The target was a heme-binding protein from Actinomycetes, or possibly one domain of it.

Target sequence: MSSTLSLDAAQRIAHSSLSRATEMQVAIAVVVVDTGGHPVVSLRTDGATFLHARMAAQKAVTSAGTGGPTAALVETLGEMPALLAGLSSQPDIAVIPGGLPLLVDGAIVGGVGVSGGPGGEDVPIAEAGAASLRTA

Starting minibinder sequence: SFSFFFLKSSKYAFLYRIFLLLKKIVKTRKFSPDSEAGKAIKEIDERVEKGEPIEEEDLIELIEEINQ

The predicted pose of the binder on its target:
């Protein structure tokens, strides 16, 4: 069985995150990537910048590639400052909360990243997106 | 209660996931297997196949080769 992320699923993930962002009244960008790190959906609310979209893409790639939330990556790498600095120098990587792996039956099928929330909102917004995969 | 073994295993699993991310970056950027980054990945793969843990320094060195 091939575990791939369909366009329909990626759109549902991105729109679930947008819906949550609207409820929280924050402007964000959301990006959904496949296992290769290629963007499948990239959406930006009014008021969000292109830098938010770029950061969201980096968070999505990072979580898809590591298989873990970028928030957890921040905590663990805080104990390894040289590795943190090295990873942060890579243009495809963002060690910043707001990225989550997308899982089907425990297998990684991609990642979702959210950027734009001023006070930690990126995490619950990304969680809303990822949760839509589990309820479909 | 947790054991020293569990904490040590968890760190090695974490570093392995970081290694997998770096391998994907090297592949996406189409580094030759004969490049210094490609050789560094091969060396780490061979040690992992022998059951040796990945160390933080292995990943720092790989990153330096990627940046060359």
């Amino acid at each position: 069985m091939s575990s791939t992320l369909s366009l329909d699923a990626a759109q549902r993930i991105a729109h679930s995150s947008l819906s949550r962002a609207t409820e929280m009244q924050v402007a964000i960008a959301v990006v959904v990537v496949d296992t290769g790190g290629h963007p499948v959906v990239s959406l930006r609310t009014d008021g969000a910048t292109f830098l938010h979209a770029r950061m969201a893409a980096q968070k999505a790639v990072t979580s898809a590639g590591t298989g873990g939330p970028t928030a957890a990556l921040v905590e663990t790498l805080g104990e390894m400052p040289a590795l943190l600095a090295g990873l942060s120098s890579q243009p495809d990587i963002a060690v910043i909360p707001g990225g989550l792996p997308l899982l089907v039956d425990g297998a990684i099928v991609g990642g979702v990243g959210v950027s734009g929330g001023p006070g930690g909102e990126d995490v619950p917004i990304a969680e809303a997106g990822a949760a839509s995969l589990r309820t479909a | 209660s947790f054991s020293f073994f569990f904490l040590k295993s968890s760190k090695y699993a974490f570093l392995y996931r970081i290694f997998l991310l770096l391998k994907k970056i090297v592949k996406t950027r189409k580094f030759s297997p004969d490049s210094e980054a490609g050789k560094a990945i091969k060396e780490i793969d061979e040690r992992v196949e022998k059951g040796e843990p990945i160390e933080e320094e292995d990943l720092i060195e790989l990153i330096e080769e990627i940046n060359q």

All structures and outcomes here were computed, not measured, with each effect judged at the predicted binding interface.

## Variant 1

Together, T28S, I66F and N67Y left the modelled interaction about the same. In the binder's fourth helix, Tyr67 preserved the hydrogen bond from Asn67 to target Gln90, and Phe66 packed on that glutamine, which Ile66 had only grazed. In the second helix, Ser28 lost a faint contact with target Gly36. The starting sequence remained the working design.

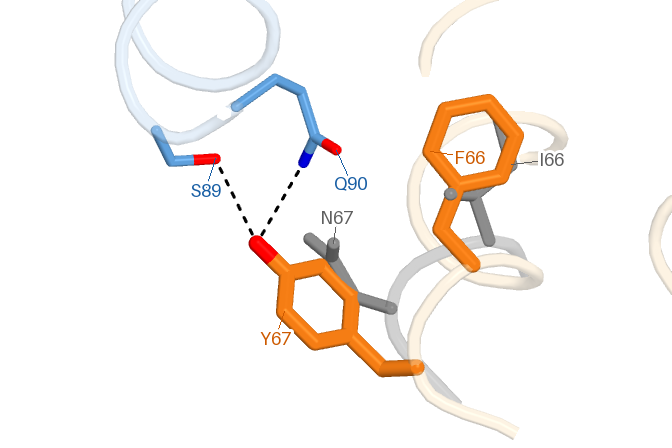
N67Y and I66F beside target Ser89 and Gln90, with old side chains gray, new ones orange and target residues blue. Here and below, any dashes link polar atoms that lie close in one sampled model; the text follows the consensus of the predictions, so the two can differ.

## Variant 2

R29Q made no appreciable difference to the modelled interaction and was not kept. Binder Arg29 had hydrogen-bonded to target Gln90, packed on Pro91 and formed a salt bridge with Asp92. The shorter, neutral glutamine only brushed the latter two, suggesting that these loop contacts had contributed little net benefit.

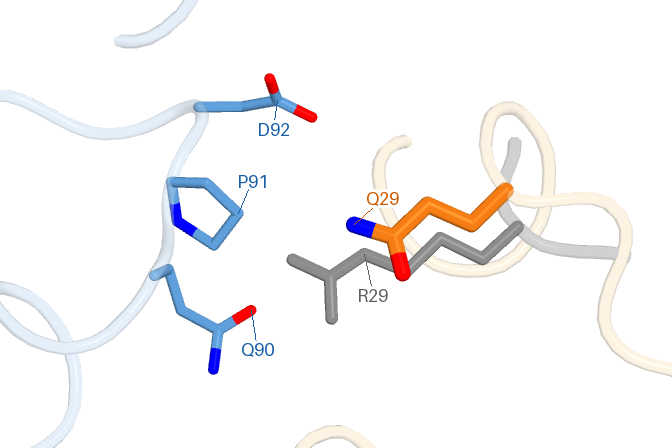
R29Q with target Gln90, Pro91 and Asp92.

## Variant 3

With L15F, L21Y and K24Y, all in the second helix, the modelled interaction became much weaker. Phe15 still met target Met80, but Tyr21 lost the leucine's packing on target Thr66, and Tyr24 hydrogen-bonded to the target backbone at Gly36 instead of Thr35. Binder Lys11 and Ile25 also lost their packing. The aromatic rings may have crowded this face, though no single one could be blamed. All were discarded.

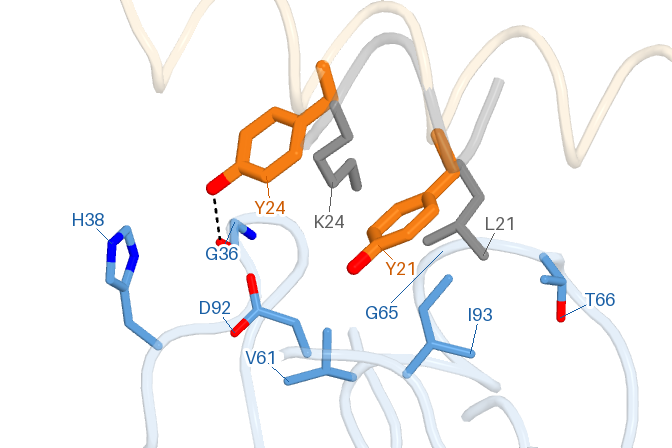
L21Y and K24Y near target Gly36, Gly65, Thr66 and Ile93.

## Variant 4

The modelled interaction was essentially unchanged by K11L, which was set aside. Leucine packed on target Met80 just as the binder's lysine had. That contact probably needed only a stretch of hydrocarbon, which both side chains offer.

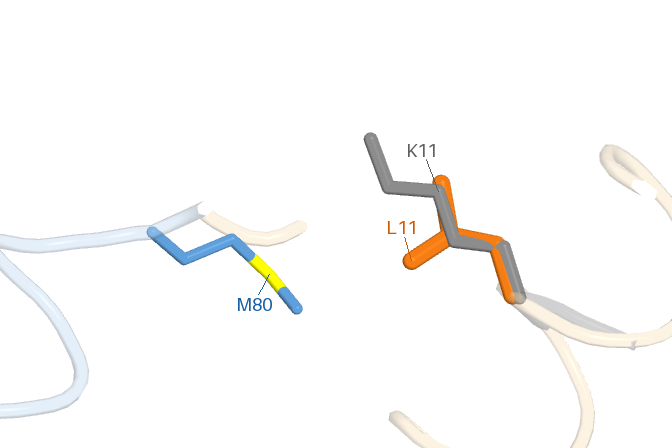
K11L next to target Met80.

## Variant 5

L21Y alone weakened the modelled interaction, so the leucine stayed. Tyrosine reached the same target residues, Gly65, Thr66 and Ile93, but its neighbors suffered. Binder Ile25 came off target Ile93, binder Arg29 lost its salt bridge, and binder Arg17 traded packing on target Thr66 for a hydrogen bond to its backbone. The larger ring may have propped the helix away from the surface.

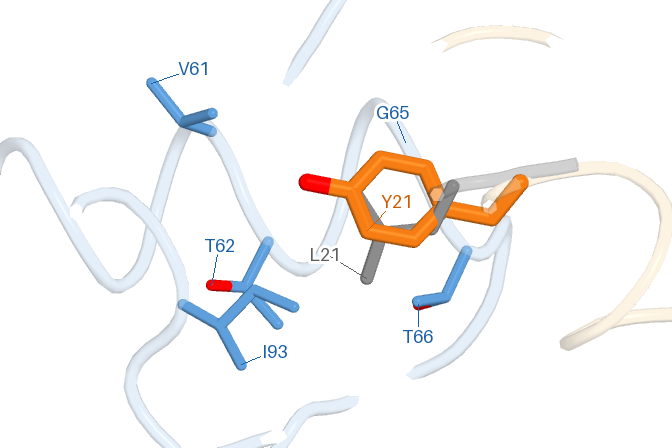
L21Y against target Gly65, Thr66 and Ile93.

## Variant 6

Substituting L15Q gave a weaker modelled interaction and was rejected. Binder Leu15 had packed on target Met80, whereas glutamine hardly reached it, and binder Lys11 lost hold of the same methionine. A polar amide was probably a poor partner for this greasy side chain.

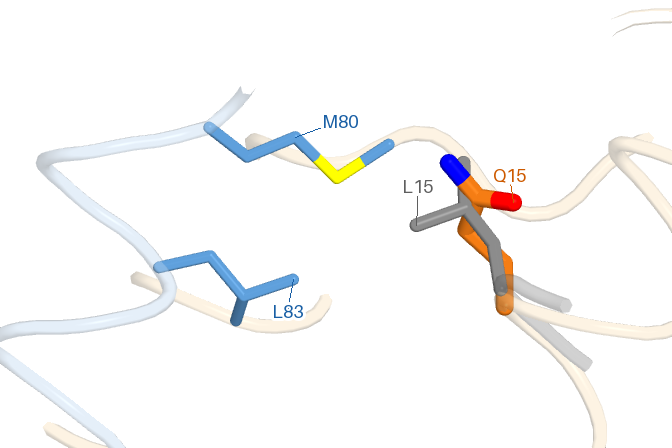
L15Q near target Met80 and Leu83.

## Variant 7

L20S, T28K and R29Q together strengthened the modelled interaction, and this variant became the working design. Where Thr28 had only skimmed target Gly36, Lys28 packed on target Gly37 and Asp92 and formed a salt bridge with the aspartate. Gln29 gave up the arginine's salt bridge and hydrogen-bonded to that same residue. Ser20, like the leucine before it, scarcely met target Gly65.

In effect, the positive charge facing target Asp92 had moved to a neighboring binder position, perhaps a better-placed one. R29Q alone had been neutral, but the gain could not be assigned to one substitution.

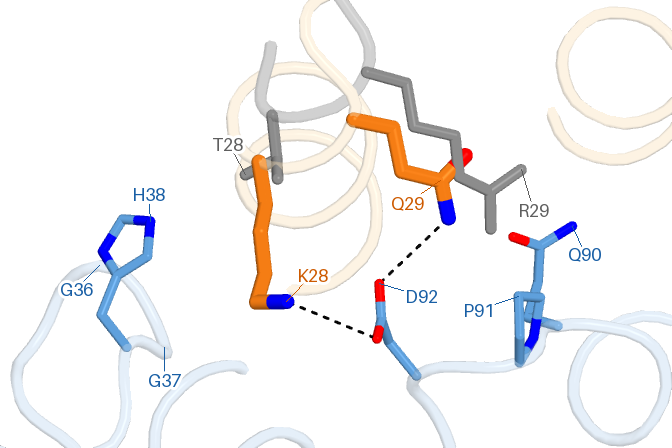
T28K and R29Q with target Gly37, Gln90 and Asp92.

## Variant 8

The modelled interaction grew stronger with K24M, which was carried into the working design. Binder Lys24 had hydrogen-bonded to the backbone of target Thr35 and packed on Gly65. Methionine gave up that bond and lay across target Gly36, Gly37, Ala64 and Gly65. With little or no side chain, these residues leave the backbone accessible, and a flexible, uncharged chain could probably cover it without the cost of partly burying a charge.

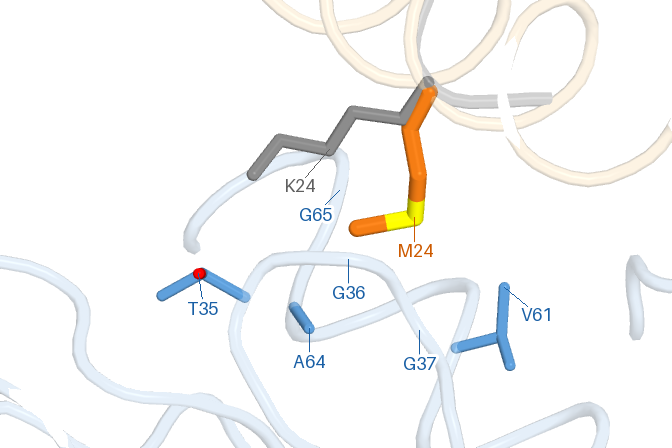
K24M over target Thr35, Gly36, Gly37, Ala64 and Gly65.

## Variant 9

Combining I18L, L21S and I63E made the modelled interaction far weaker, and the binder took a different pose. Leu21 had packed on target Thr62, Gly65, Thr66 and Ile93, while serine held no lasting contact. Ile18 and Ile63 had both rested on target Leu87. Now Leu18 met target Leu73, and Glu63 lay along target Met80 to Leu83, hydrogen-bonding to the backbone. Removing so much nonpolar packing at once plausibly unseated the binder, and none of the substitutions was kept.

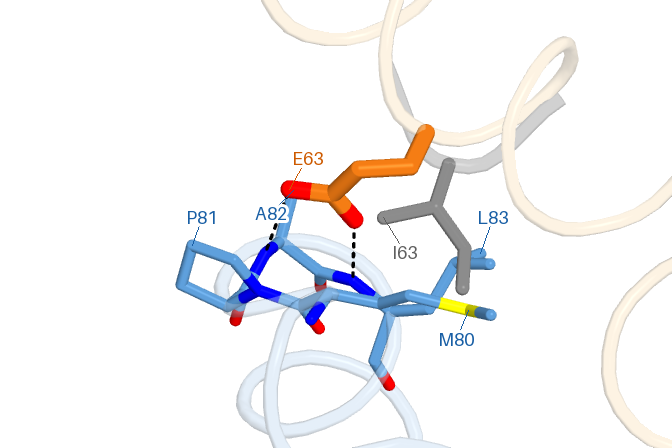
I63E with target Met80, Pro81, Ala82 and Leu83, the old binder laid onto the new pose.

## Variant 10

E55T left the strength of the modelled interaction about where it was. Neither side chain at this binder loop position made a persistent target contact, although neighboring Glu56 lost its packing on target Leu83. The working design kept Glu55.

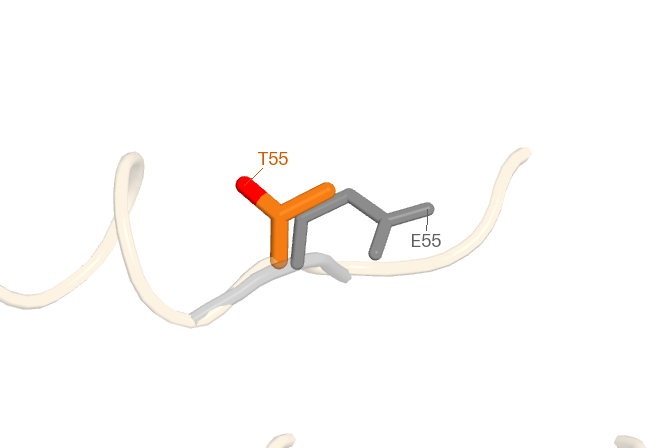
E55T, with no target residue close enough to be drawn.

## Variant 11

With I60L, the modelled interaction held level. Both isomers packed from the binder's fourth helix onto target Ala82 and Leu83, so nonpolar bulk seemed to matter more here than branching. The isoleucine was retained.

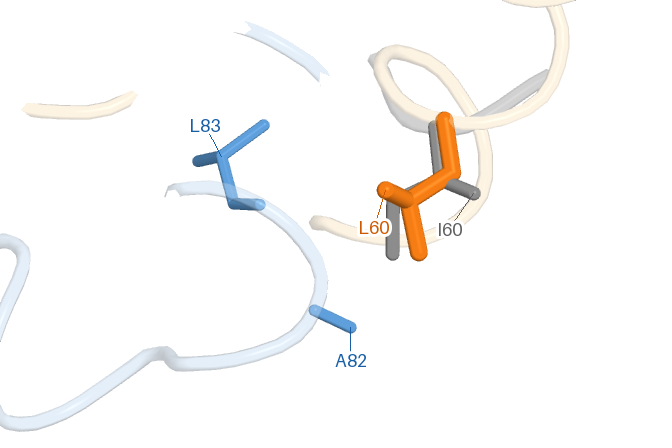
I60L against target Ala82 and Leu83.

## Variant 12

L15F on its own neither strengthened nor weakened the modelled interaction noticeably, and was not adopted. Phenylalanine kept the leucine's contact with target Met80 and reached Leu83 as well. However, binder Glu56 came off target Met80 and binder Ile60 off target Ala82, possibly offsetting the gain. Set beside L15Q, this suggested that the position preferred a hydrophobic side chain but allowed some variation in size.

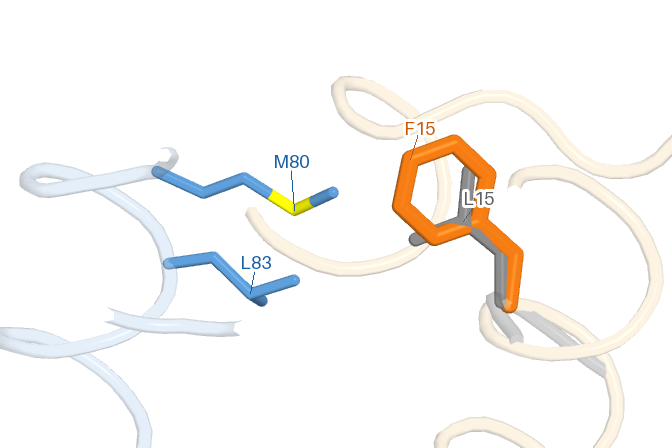
L15F with target Met80 and Leu83.

## Variant 13

After L15H, R17N and E56K, the modelled interaction was much weaker and the binder could not be placed reliably, so the variant was dropped. Binder Leu15 and Glu56 had both packed on target Met80, while Arg17 had only skirted target Gly65 to Gly68. A more polar residue at position 15 may have hurt, as glutamine had, but there were no dependable new contacts to explain the result.

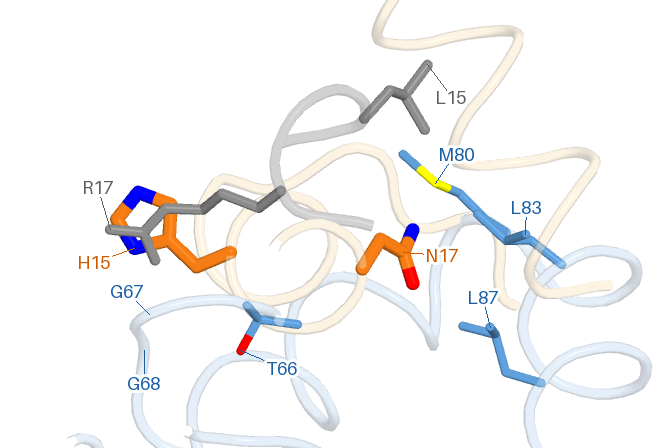
L15H and R17N laid onto the earlier design's pose, near target Thr66, Gly67, Met80 and Leu83.

## Variant 14

R17T, L21V and N67T sharply weakened the modelled interaction and were not carried forward. Thr17 gained packing on target Thr66, but the shorter Val21 lost the leucine's reach to target Thr62 and Ile93. Thr67 kept the hydrogen bond to target Gln90 and lost the one to Ser89. Binder Met24 also slipped off target Gly37 and Ala64, and binder Leu15 off target Met80. Underfilling at position 21 was a plausible cause, though β-branched residues also tend to destabilize helices, and the effects were not separated.

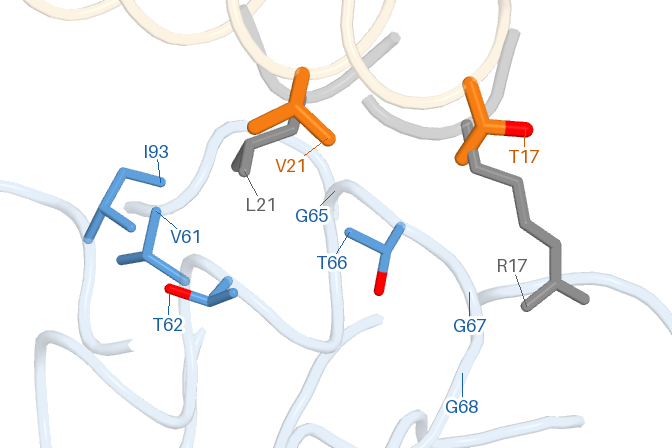
L21V and R17T near target Thr62, Gly65, Thr66 and Ile93.

## Variant 15

No real change in the modelled interaction followed S10P, and the serine stayed. Neither serine nor proline held a target contact from this binder loop, which apparently tolerated the stiffer backbone.

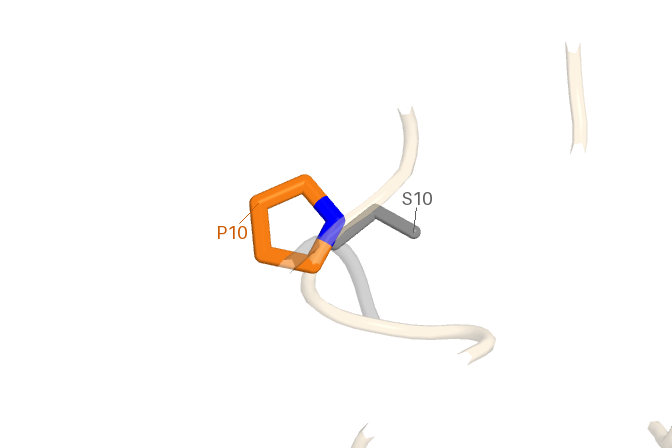
S10P, with no target residue within drawing range.

## Variant 16

I25V produced a modelled interaction of similar strength and was not adopted. Binder Ile25 had packed on target Asp92 and Ile93. The smaller valine kept only Ile93, while binder Leu21 picked up target Val61. The hydrophobic contact was probably the more useful part of the isoleucine's packing.

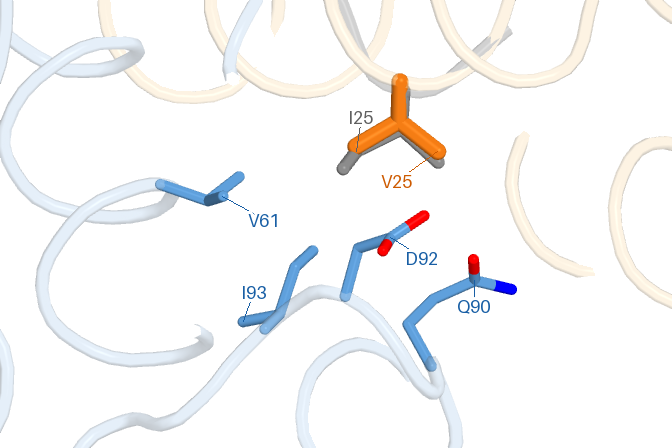
I25V with target Val61, Asp92 and Ile93.

## What the predictions favor

The best design came from variant 8 and carried L20S, K24M, T28K and R29Q. Its interface was confidently predicted, and its modelled interaction was stronger than that of the start.

Final sequence: SFSFFFLKSSKYAFLYRIFSLLKMIVKKQKFSPDSEAGKAIKEIDERVEKGEPIEEEDLIELIEEINQ

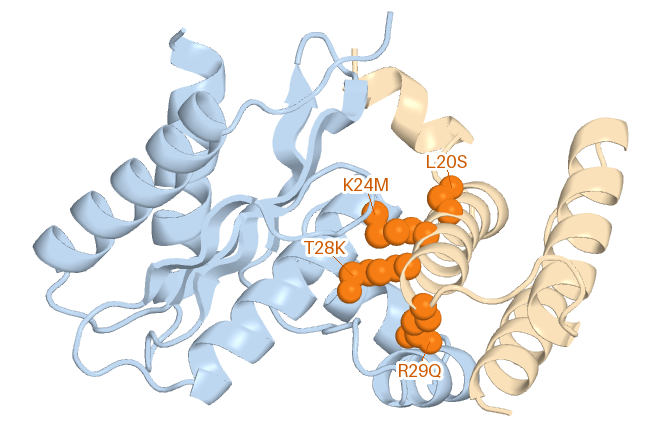
The final complex, with the target pale blue, the binder pale orange and side chains that differ from the start as orange spheres.

The predictions favored a largely nonpolar face built from the binder's second and fourth helices. Binder Phe14 lay against target Leu73, Thr76, Leu77 and Met80, binder Ile18, Leu22 and Ile63 against target Leu87, and binder Leu59 against target Leu83, though none was tested alone. Position 15 preferred leucine or phenylalanine beside target Met80, while positions 11, 25 and 60 accepted the nonpolar alternatives tried. Position 21 did best with leucine, and position 24 with methionine over the target's glycine-rich patch.

At the polar edge, the favored arrangement placed binder Lys28 and Gln29 by target Asp92, with binder Asn67 hydrogen-bonding to target Ser89 and Gln90. The predictions argued against glutamine at position 15 and tyrosine at position 21. Less certainly, because these came only in combinations, they also argued against shrinking Leu21, adding several aromatic rings along the second helix, or putting a charge in place of Ile63.